This site on the bacterial RutC family protein aq_364 consists of loops that mix nonpolar side chains with charged ones and exposed backbone. A binder, here a nanobody, has to cover the nonpolar surface while replacing the hydrogen bonds that polar groups make with water. All structures, and all reported gains or losses in binding, are computational estimates rather than measurements.

Target sequence: MREIKTPKAPVPVGPYSQAVEVNGFLFISGQIGINPETGKLVEGFKEQVIQIFKNVDAILEEAGLKRENIVKVTIYITDIKKFKELNEIYEDYFKDVSVKPARVTVGVKELPLNAEVEIEIVAVK

Starting nanobody: QVQLQESGGGLVQAGGSLRLSCAASGSISSIYSMGWYRQAPGKEREFVATIFSNGSTNYADSVKGRFTISRDNAKNTVYLQMNSLKPEDTAVYYCAVILIFYGKKSGNYEYWGQGTQVTVSS

A model of the two together, with the target as the first chain:
């Protein structure tokens, strides 16, 4: 099992890795919209979704993978009524990927650091 | 509540060096990152450097190789060593910290110092 870490994604705020790779699978820790340059959680639901995907891209790049390698996306949001806004950004992010990953989206009461959205990614080589 | 106290600014000739300090006090047990930003007259505030609780650092491209950020965790103080200074480095330099709290007021909180002037003469 290999740790993946990059300064282009947020430093972990607790006892976990940004991602781990095992047997060709990459398990990316749930991402919230922290700007990796400053450490600030960005304001705004859409802004947080955009920052999350930037963070995911950085982790994929460090692992030698691309968006096409994503096979599962799990999305946690605190306001399920914002699902349409999420989908707009999500659709654009995956627009050039021929096989879209499996996805689940759930509404939750709270997320770490009072984030509005958190996204967990599994990718494979 | 967090207070930030910057020091070490001043006037220096091009090619010279300065060391900025920023001491954090108050409710500081949860500092996630400490960093430096700068603002030249008539310009927007820009990122300079950040150091995280795990010791990792980030720098703006314009300062890489010339500036070094470091931290004394025992004193909750961040330093910016500025070498090979250029007139375009002239600005007010601001210290900023990001705190992370859990529990009732969970969140990611940003605090700023009042700034210290750095002037680089040609």
């Amino acid at each position: 099992m290999r740790e993946i870490k990059t300064p282009k994604a947020p430093v972990p705020v607790g006892p976990y890795s940004q991602a781990v790779e095992v047997n060709g699978f990459l398990f990316i820790s749930g991402q919230i919209g922290i700007n990796p340059e400053t450490g600030k959680l960005v304001e705004g639901f859409k802004e947080q979704v955009i920052q999350i995907f930037k963070n995911v891209d950085a982790i994929l790049e460090e692992a030698g993978l691309k968006r096409e390698n994503i096979v599962k996306v799990t999305i946690y949001i605190t306001d399920i009524k914002k699902f349409k806004e999420l989908n707009e950004i999500y659709e654009d992010y995956f627009k050039d990927v021929s096989v879209k990953p499996a996805r689940v989206t759930v509404g939750v009461k709270e997320l770490p650091l009072n984030a509005e959205v958190e996204i967990e990614i599994v990718a494979v080589k | 509540q967090v207070q930030l106290q910057e020091s070490g600014g001043g006037l220096v000739q091009a090619g010279g060096s300065l060391r900025l300090s920023c001491a954090a006090s108050g409710s500081i047990s949860s500092i996630y990152s400490m960093g430096w930003y700068r603002q030249a007259p008539g310009k927007e505030r820009e990122f300079v450097a950040t150091i995280f609780s795990n010791g990792s650092t980030n720098y703006a491209d314009s300062v890489k190789g010339r500036f070094t950020i470091s931290r004394d965790n025992a004193k909750n103080t961040v330093y910016l060593q500025m070498n090979s200074l250029k007139p375009e480095d002239t600005a007010v330099y601001y210290c900023a910290v990001i705190l992370i709290f859990y529990g009732k007021k969970s969140g990611n909180y940003e605090y700023w110092g009042q700034g210290t002037q750095v002037t680089v003469s040609s």

Numbering is sequential along each chain, and all substitutions are in the binder. Each variant is built from, and compared with, the best design so far, initially the starting nanobody.

## Variant 1

When Asn108Trp is modeled, the complex is destabilized. In CDR3, Asn108 hydrogen-bonds to the backbone of target Gly39 and Leu41. Tryptophan reaches target Ile34 and Leu113 but gives up those bonds, and binder Ser33, Tyr37 and Thr50 lose contacts too. The added nonpolar surface apparently cannot compensate.

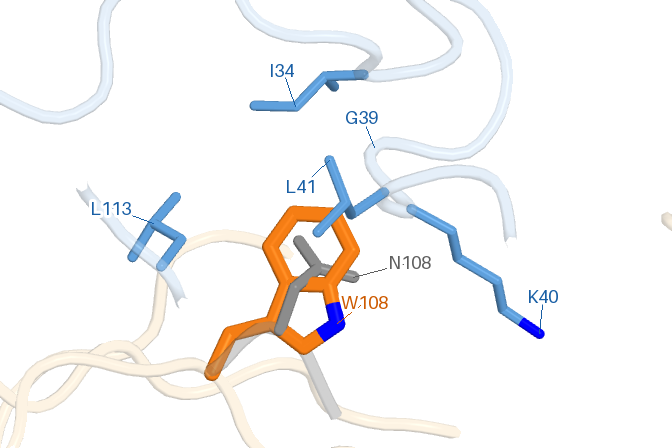
Asn108Trp beside target Gly39, Leu41 and Leu113, with the old side chain gray, the new one orange and target residues blue. Dashes in these pictures mark polar contacts in a single prediction; the text counts only contacts that most of the models share.

## Variant 2

Computed for Tyr32Gln + Ser33Ile: much weaker binding, with no reliable placement on the target. In CDR1, Tyr32 lies against target Val11, Val13 and Gly39 and hydrogen-bonds to the Val11 backbone, while Ser33 bonds to the target Thr38 backbone. Losing either the ring or the serine hydroxyl could be responsible.

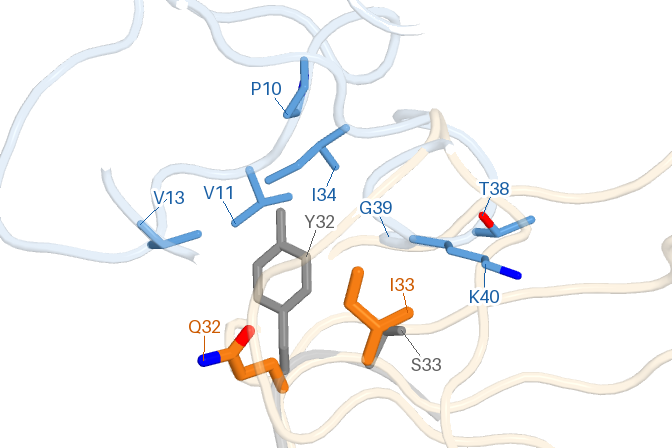
Tyr32Gln + Ser33Ile, overlaid on the earlier pose, near target Val11, Val13 and Thr38.

## Variant 3

Given Thr50Gln + Ile98Ser, the binder is predicted to bind far worse, and its position becomes uncertain. Thr50 in CDR2 hydrogen-bonds to the target Glu37 backbone, and Ile98 in CDR3 covers target Gly39 and Lys40. Glutamine may be too long for that bond, or serine too small and polar for that surface.

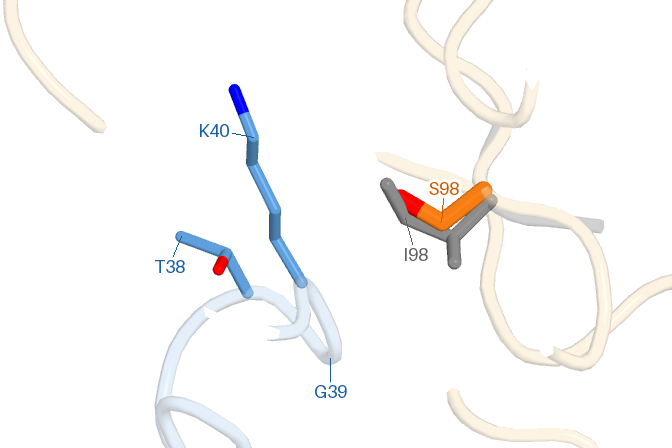
Ile98Ser, overlaid on the earlier pose, near target Gly39 and Lys40.

## Variant 4

Modeling Ser56Gly + Ile98Leu strongly destabilizes the complex, leaving no dependable arrangement. Ser56 in CDR2 only grazes target Val11. Leucine is as nonpolar as Ile98 but branches differently, so the fit against target Gly39 and Lys40 may depend on shape. Alternatively, glycine may loosen CDR2.

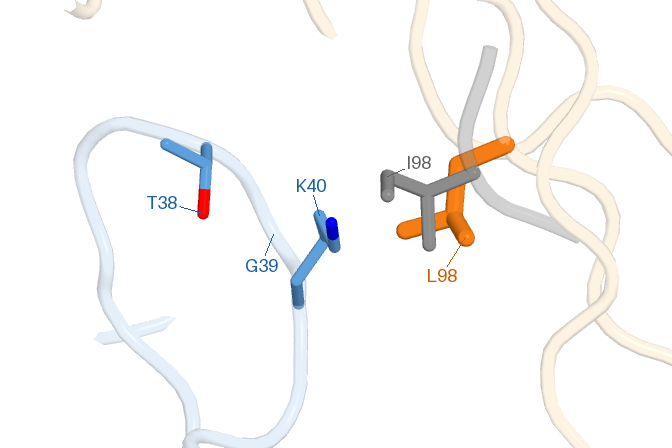
Ile98Leu near target Thr38, Gly39 and Lys40.

## Variant 5

Computed for Tyr102Leu + Gly107Trp, both in CDR3: weaker binding. Tyr102 rests against target Leu113, which Gly107 merely brushes, and neither replacement holds a stable contact. Binder Asn58 and Tyr109 gain interactions, but Ser33, Tyr37 and Thr50 lose theirs with target Glu37 and Thr38. Leucine may lack the ring's reach.

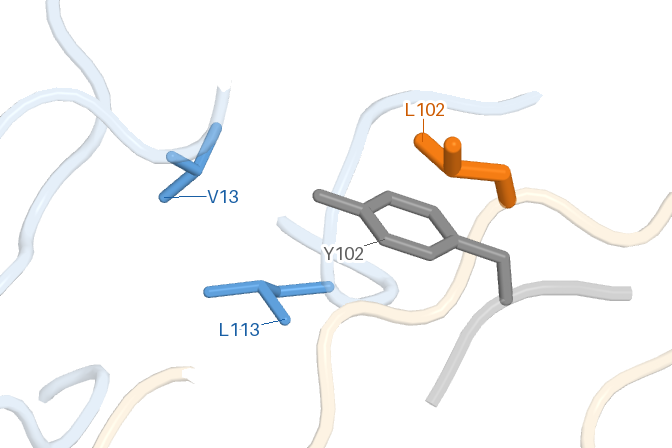
Tyr102Leu near target Val13 and Leu113.

## Variant 6

With Phe52Val + Phe101Ile, the binder is predicted to bind worse. Phe52 in CDR2 spans target Val11, Thr38 and Gly39, whereas valine makes only glancing contact. Position 101 in CDR3 loses its faint touch on target Leu113. The binder shifts, with Tyr32 gaining contacts while Tyr37, Phe47 and Asn58 lose them, suggesting that the Phe52 ring helps seat it.

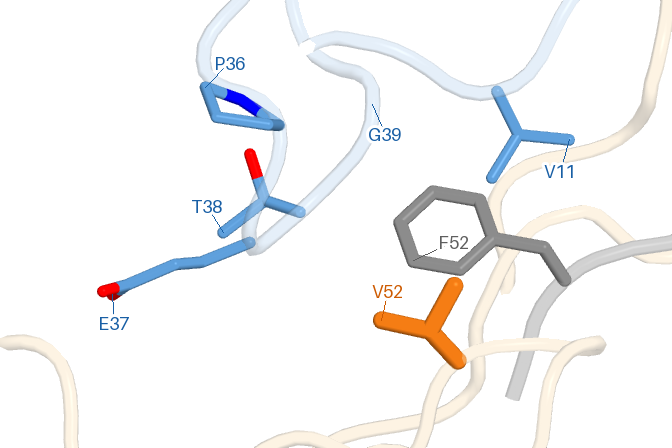
Phe52Val near target Val11, Thr38 and Gly39.

## Variant 7

When Ser106Tyr is modeled, the complex is destabilized. Ser106 in CDR3 scarcely meets the target. Tyrosine lies against target Pro112 and Leu113 and adds hydrogen bonds with Leu113 and Asn114, while binder Asn108 loses its packing against target Lys40. These contacts do not readily explain the decline.

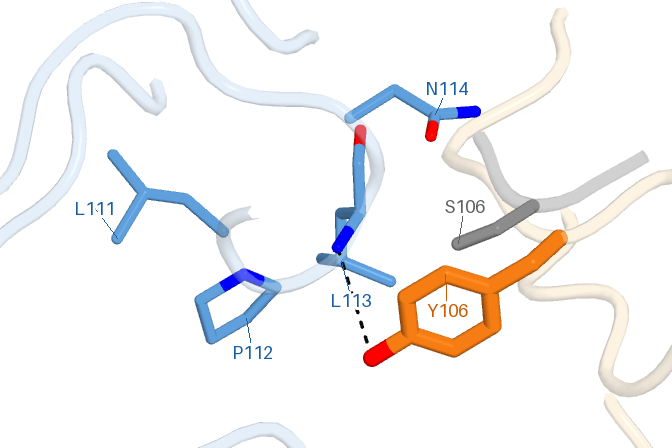
Ser106Tyr near target Pro112, Leu113 and Asn114.

## Variant 8

Computed for Asn108Gly + Glu110Asp: much weaker binding, without a credible docked structure. Glycine removes the amide that bonds to target Gly39 and Leu41. Binder Glu110 in CDR3 forms a salt bridge with target Lys40, and aspartate keeps the charge but may fall short. Either change could be the cause.

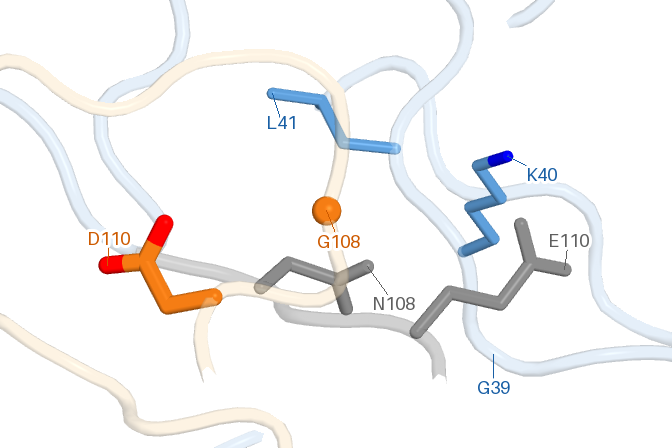
Asn108Gly + Glu110Asp near target Gly39, Lys40 and Leu41.

## Variant 9

Given Ser56Arg + Asn108Asp, the binder is expected to bind far worse, and no trustworthy placement emerges. Arginine brings bulk and charge to the margin near target Val11. Aspartate matches Asn108 in size but cannot donate a side-chain hydrogen bond, which may matter against the backbone of target Gly39 and Leu41.

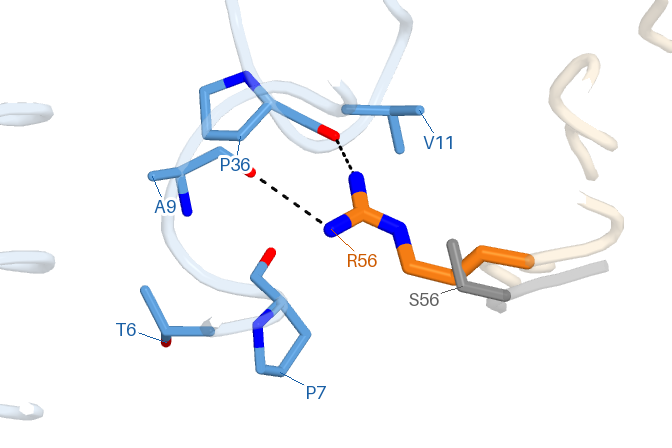
Ser56Arg near target Val11 and Pro36.

## Variant 10

When Ser53Tyr + Asn108Gln is modeled, the complex is stabilized. Ser53 in CDR2 has no lasting contact, whereas tyrosine lies against target Val11 and hydrogen-bonds to the Pro12 backbone. Gln108 preserves the bonds to target Gly39 and Leu41, although binder Ser33 and Phe52 let go of target Thr38. Adding a contact while keeping the amide plausibly explains the gain, but the effects are not separable. This becomes the best design so far.

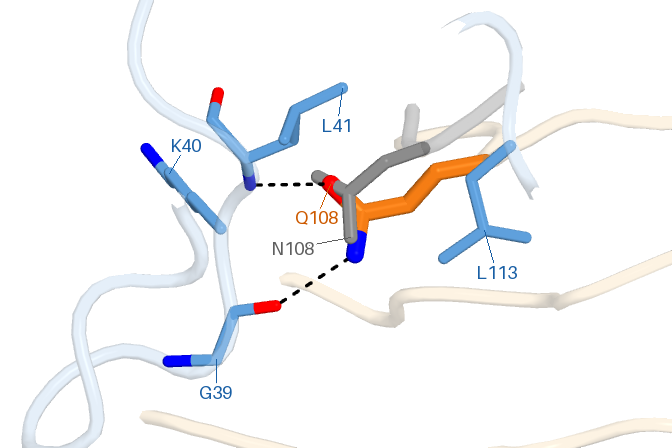
Asn108Gln near target Gly39, Lys40 and Leu41.

## Variant 11

Computed for Thr50Arg + Tyr102Phe: much weaker binding. In the best design so far, Thr50 only skims target Glu37 and Thr38, and Tyr102 hydrogen-bonds to the target Val13 backbone. Phenylalanine trades that bond for contact with target Leu113. Arginine bonds to the Glu37 backbone and meets Thr38, but binder Phe47 and Phe52 lose contacts along that loop, possibly through crowding.

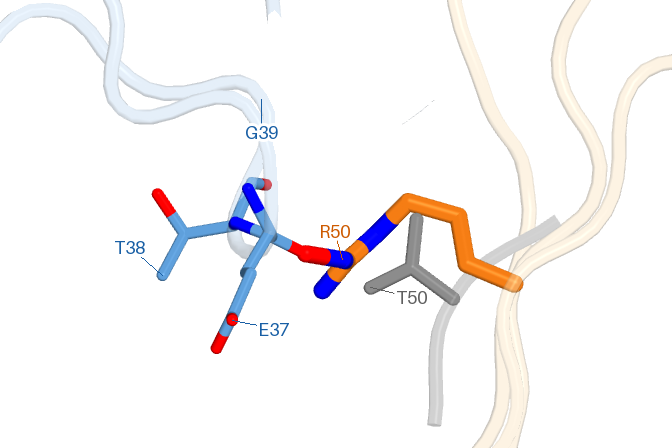
Thr50Arg near target Glu37, Thr38 and Gly39.

## Variant 12

With Tyr32His + Phe52Thr, the binder is predicted to bind far worse, and its orientation is unresolved. Both original rings cover target Val11 and Gly39. The replacements are smaller and more polar, and probably leave that patch poorly covered.

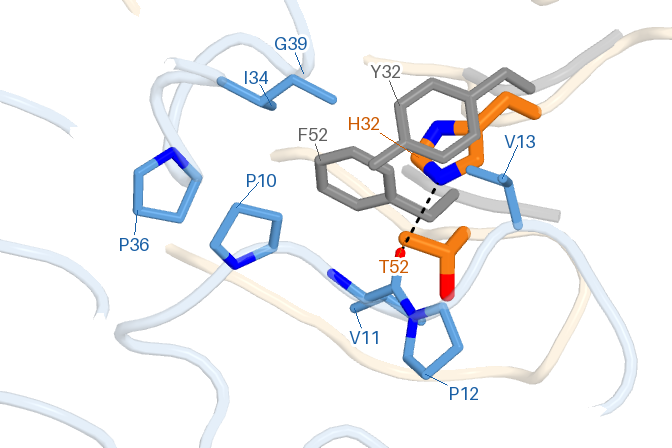
Tyr32His + Phe52Thr near target Val11, Val13 and Gly39.

## Variant 13

When Asn58Ser is modeled, the complex is stabilized. Asn58 in CDR2 hydrogen-bonds to the target Pro36 backbone and touches Glu37, while serine keeps only the Glu37 contact. The contacts do not account for the gain, though a smaller residue may fit more easily. This becomes the best design so far.

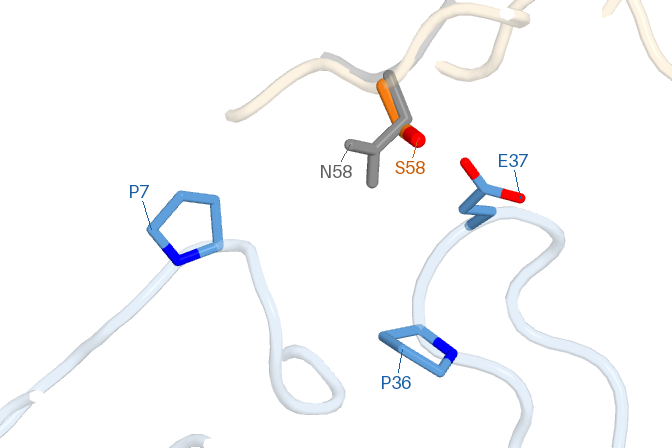
Asn58Ser near target Pro36 and Glu37.

## Variant 14

Computed for Asn54Phe + Ser106Asn: weaker binding. Position 54 in CDR2 loses its light contact with target Val11. Asn106 replaces a marginal contact with hydrogen bonds to target Glu110, Leu111, Leu113 and Asn114. As with Tyr106, added bonds bring no net benefit, perhaps because they displace bonds to water, although Phe54 could also be responsible.

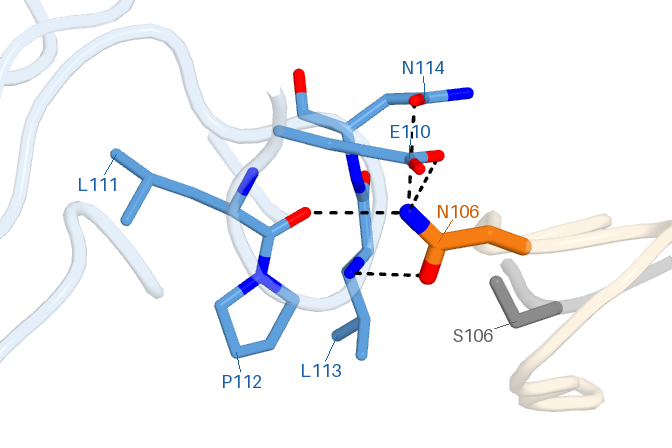
Ser106Asn near target Glu110, Leu111, Leu113 and Asn114.

## Variant 15

Given Phe52Gly + Ser56Gly, the binder is expected to bind far worse, with no convincing placement. The ring covering target Val11 and Gly39 disappears, as does the serine bordering Val11. The glycines may also make CDR2 too flexible.

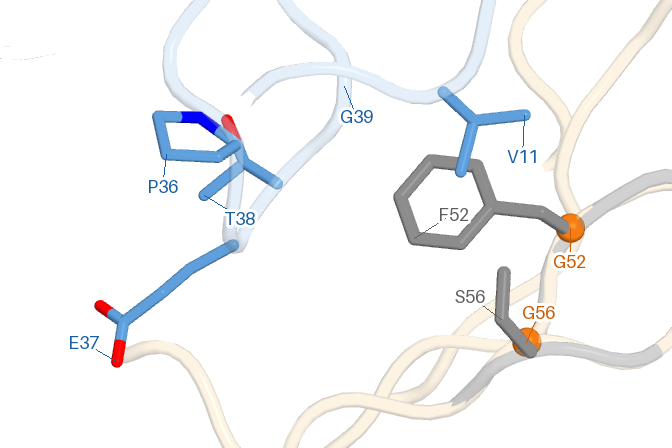
Phe52Gly + Ser56Gly, overlaid on the earlier pose, near target Val11 and Gly39.

## Variant 16

Modeling Ser58His + Glu110Arg strongly destabilizes the complex, and the docking becomes unreliable. Arginine replaces the salt-bridge partner of target Lys40 with a like charge, making repulsion a plausible cause. Histidine may also crowd target Glu37, where serine fits.

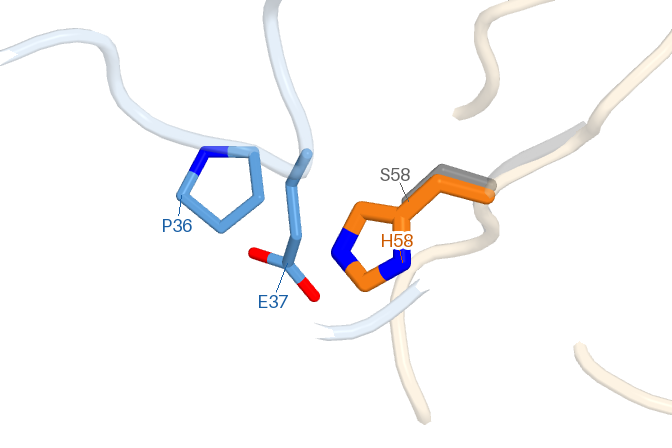
Ser58His, overlaid on the earlier pose, near target Pro36 and Glu37.

## Variant 17

Computed for Ile100Leu + Tyr102Trp, both in CDR3: tighter binding. Leu100 keeps the isoleucine's contacts with target Val13 and Leu113. Trp102 exchanges the hydrogen bond to the Val13 backbone for broad contact with target Val13, Pro112 and Leu113. The larger ring probably suits this nonpolar patch, though leucine may contribute. Both substitutions are kept.

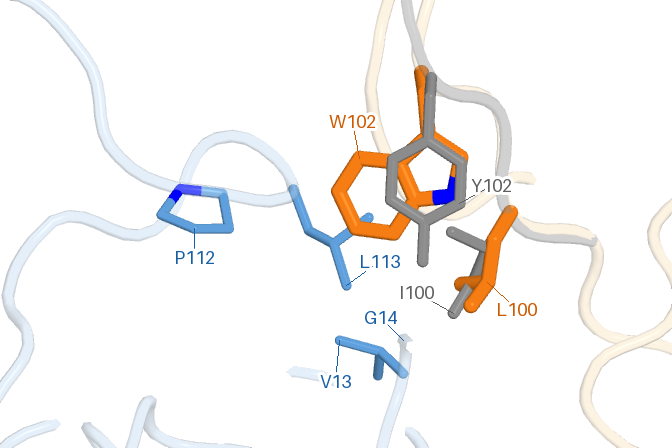
Ile100Leu + Tyr102Trp near target Val13, Pro112 and Leu113.

## What the predictions favor

The best design overall carries Ser53Tyr + Asn58Ser + Ile100Leu + Tyr102Trp + Asn108Gln. It is predicted to bind far better than the starting nanobody, through a confidently modeled interface.

Final sequence: QVQLQESGGGLVQAGGSLRLSCAASGSISSIYSMGWYRQAPGKEREFVATIFYNGSTSYADSVKGRFTISRDNAKNTVYLQMNSLKPEDTAVYYCAVILLFWGKKSGQYEYWGQGTQVTVSS

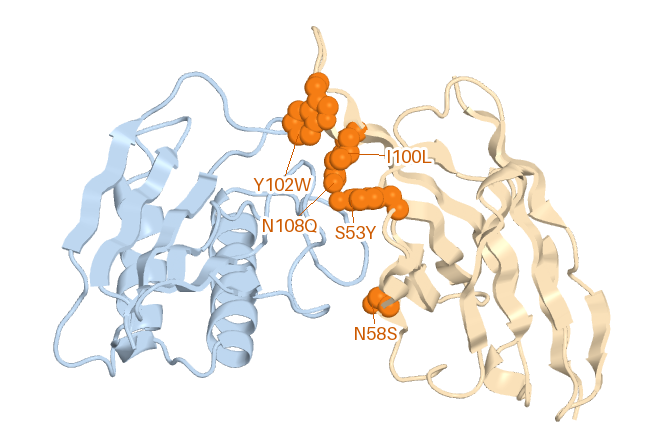
The final complex, with the target pale blue, the binder pale orange and the substituted side chains as orange spheres.

The predictions favor aromatic binder residues at 32, 52 and 53 around target Val11, with both tyrosines bonding to backbone. Target Val13, Pro112 and Leu113 suit large nonpolar partners, here Leu100 and Trp102. Target Gly39, Lys40 and Leu41 call for isoleucine at 98, a neutral amide at 108 and glutamate at 110. Beside target Glu37, compact Thr50 and Ser58 are favored, alongside framework Phe47.

Most substitutions come in pairs, so individual assignments remain tentative. The predictions argue against shrinking the rings at 32 and 52, enlarging 50, 58 or 106, removing the amide at 108, or placing positive charge opposite target Lys40. Extra contacts alone do not ensure tighter predicted binding, particularly when existing ones are lost.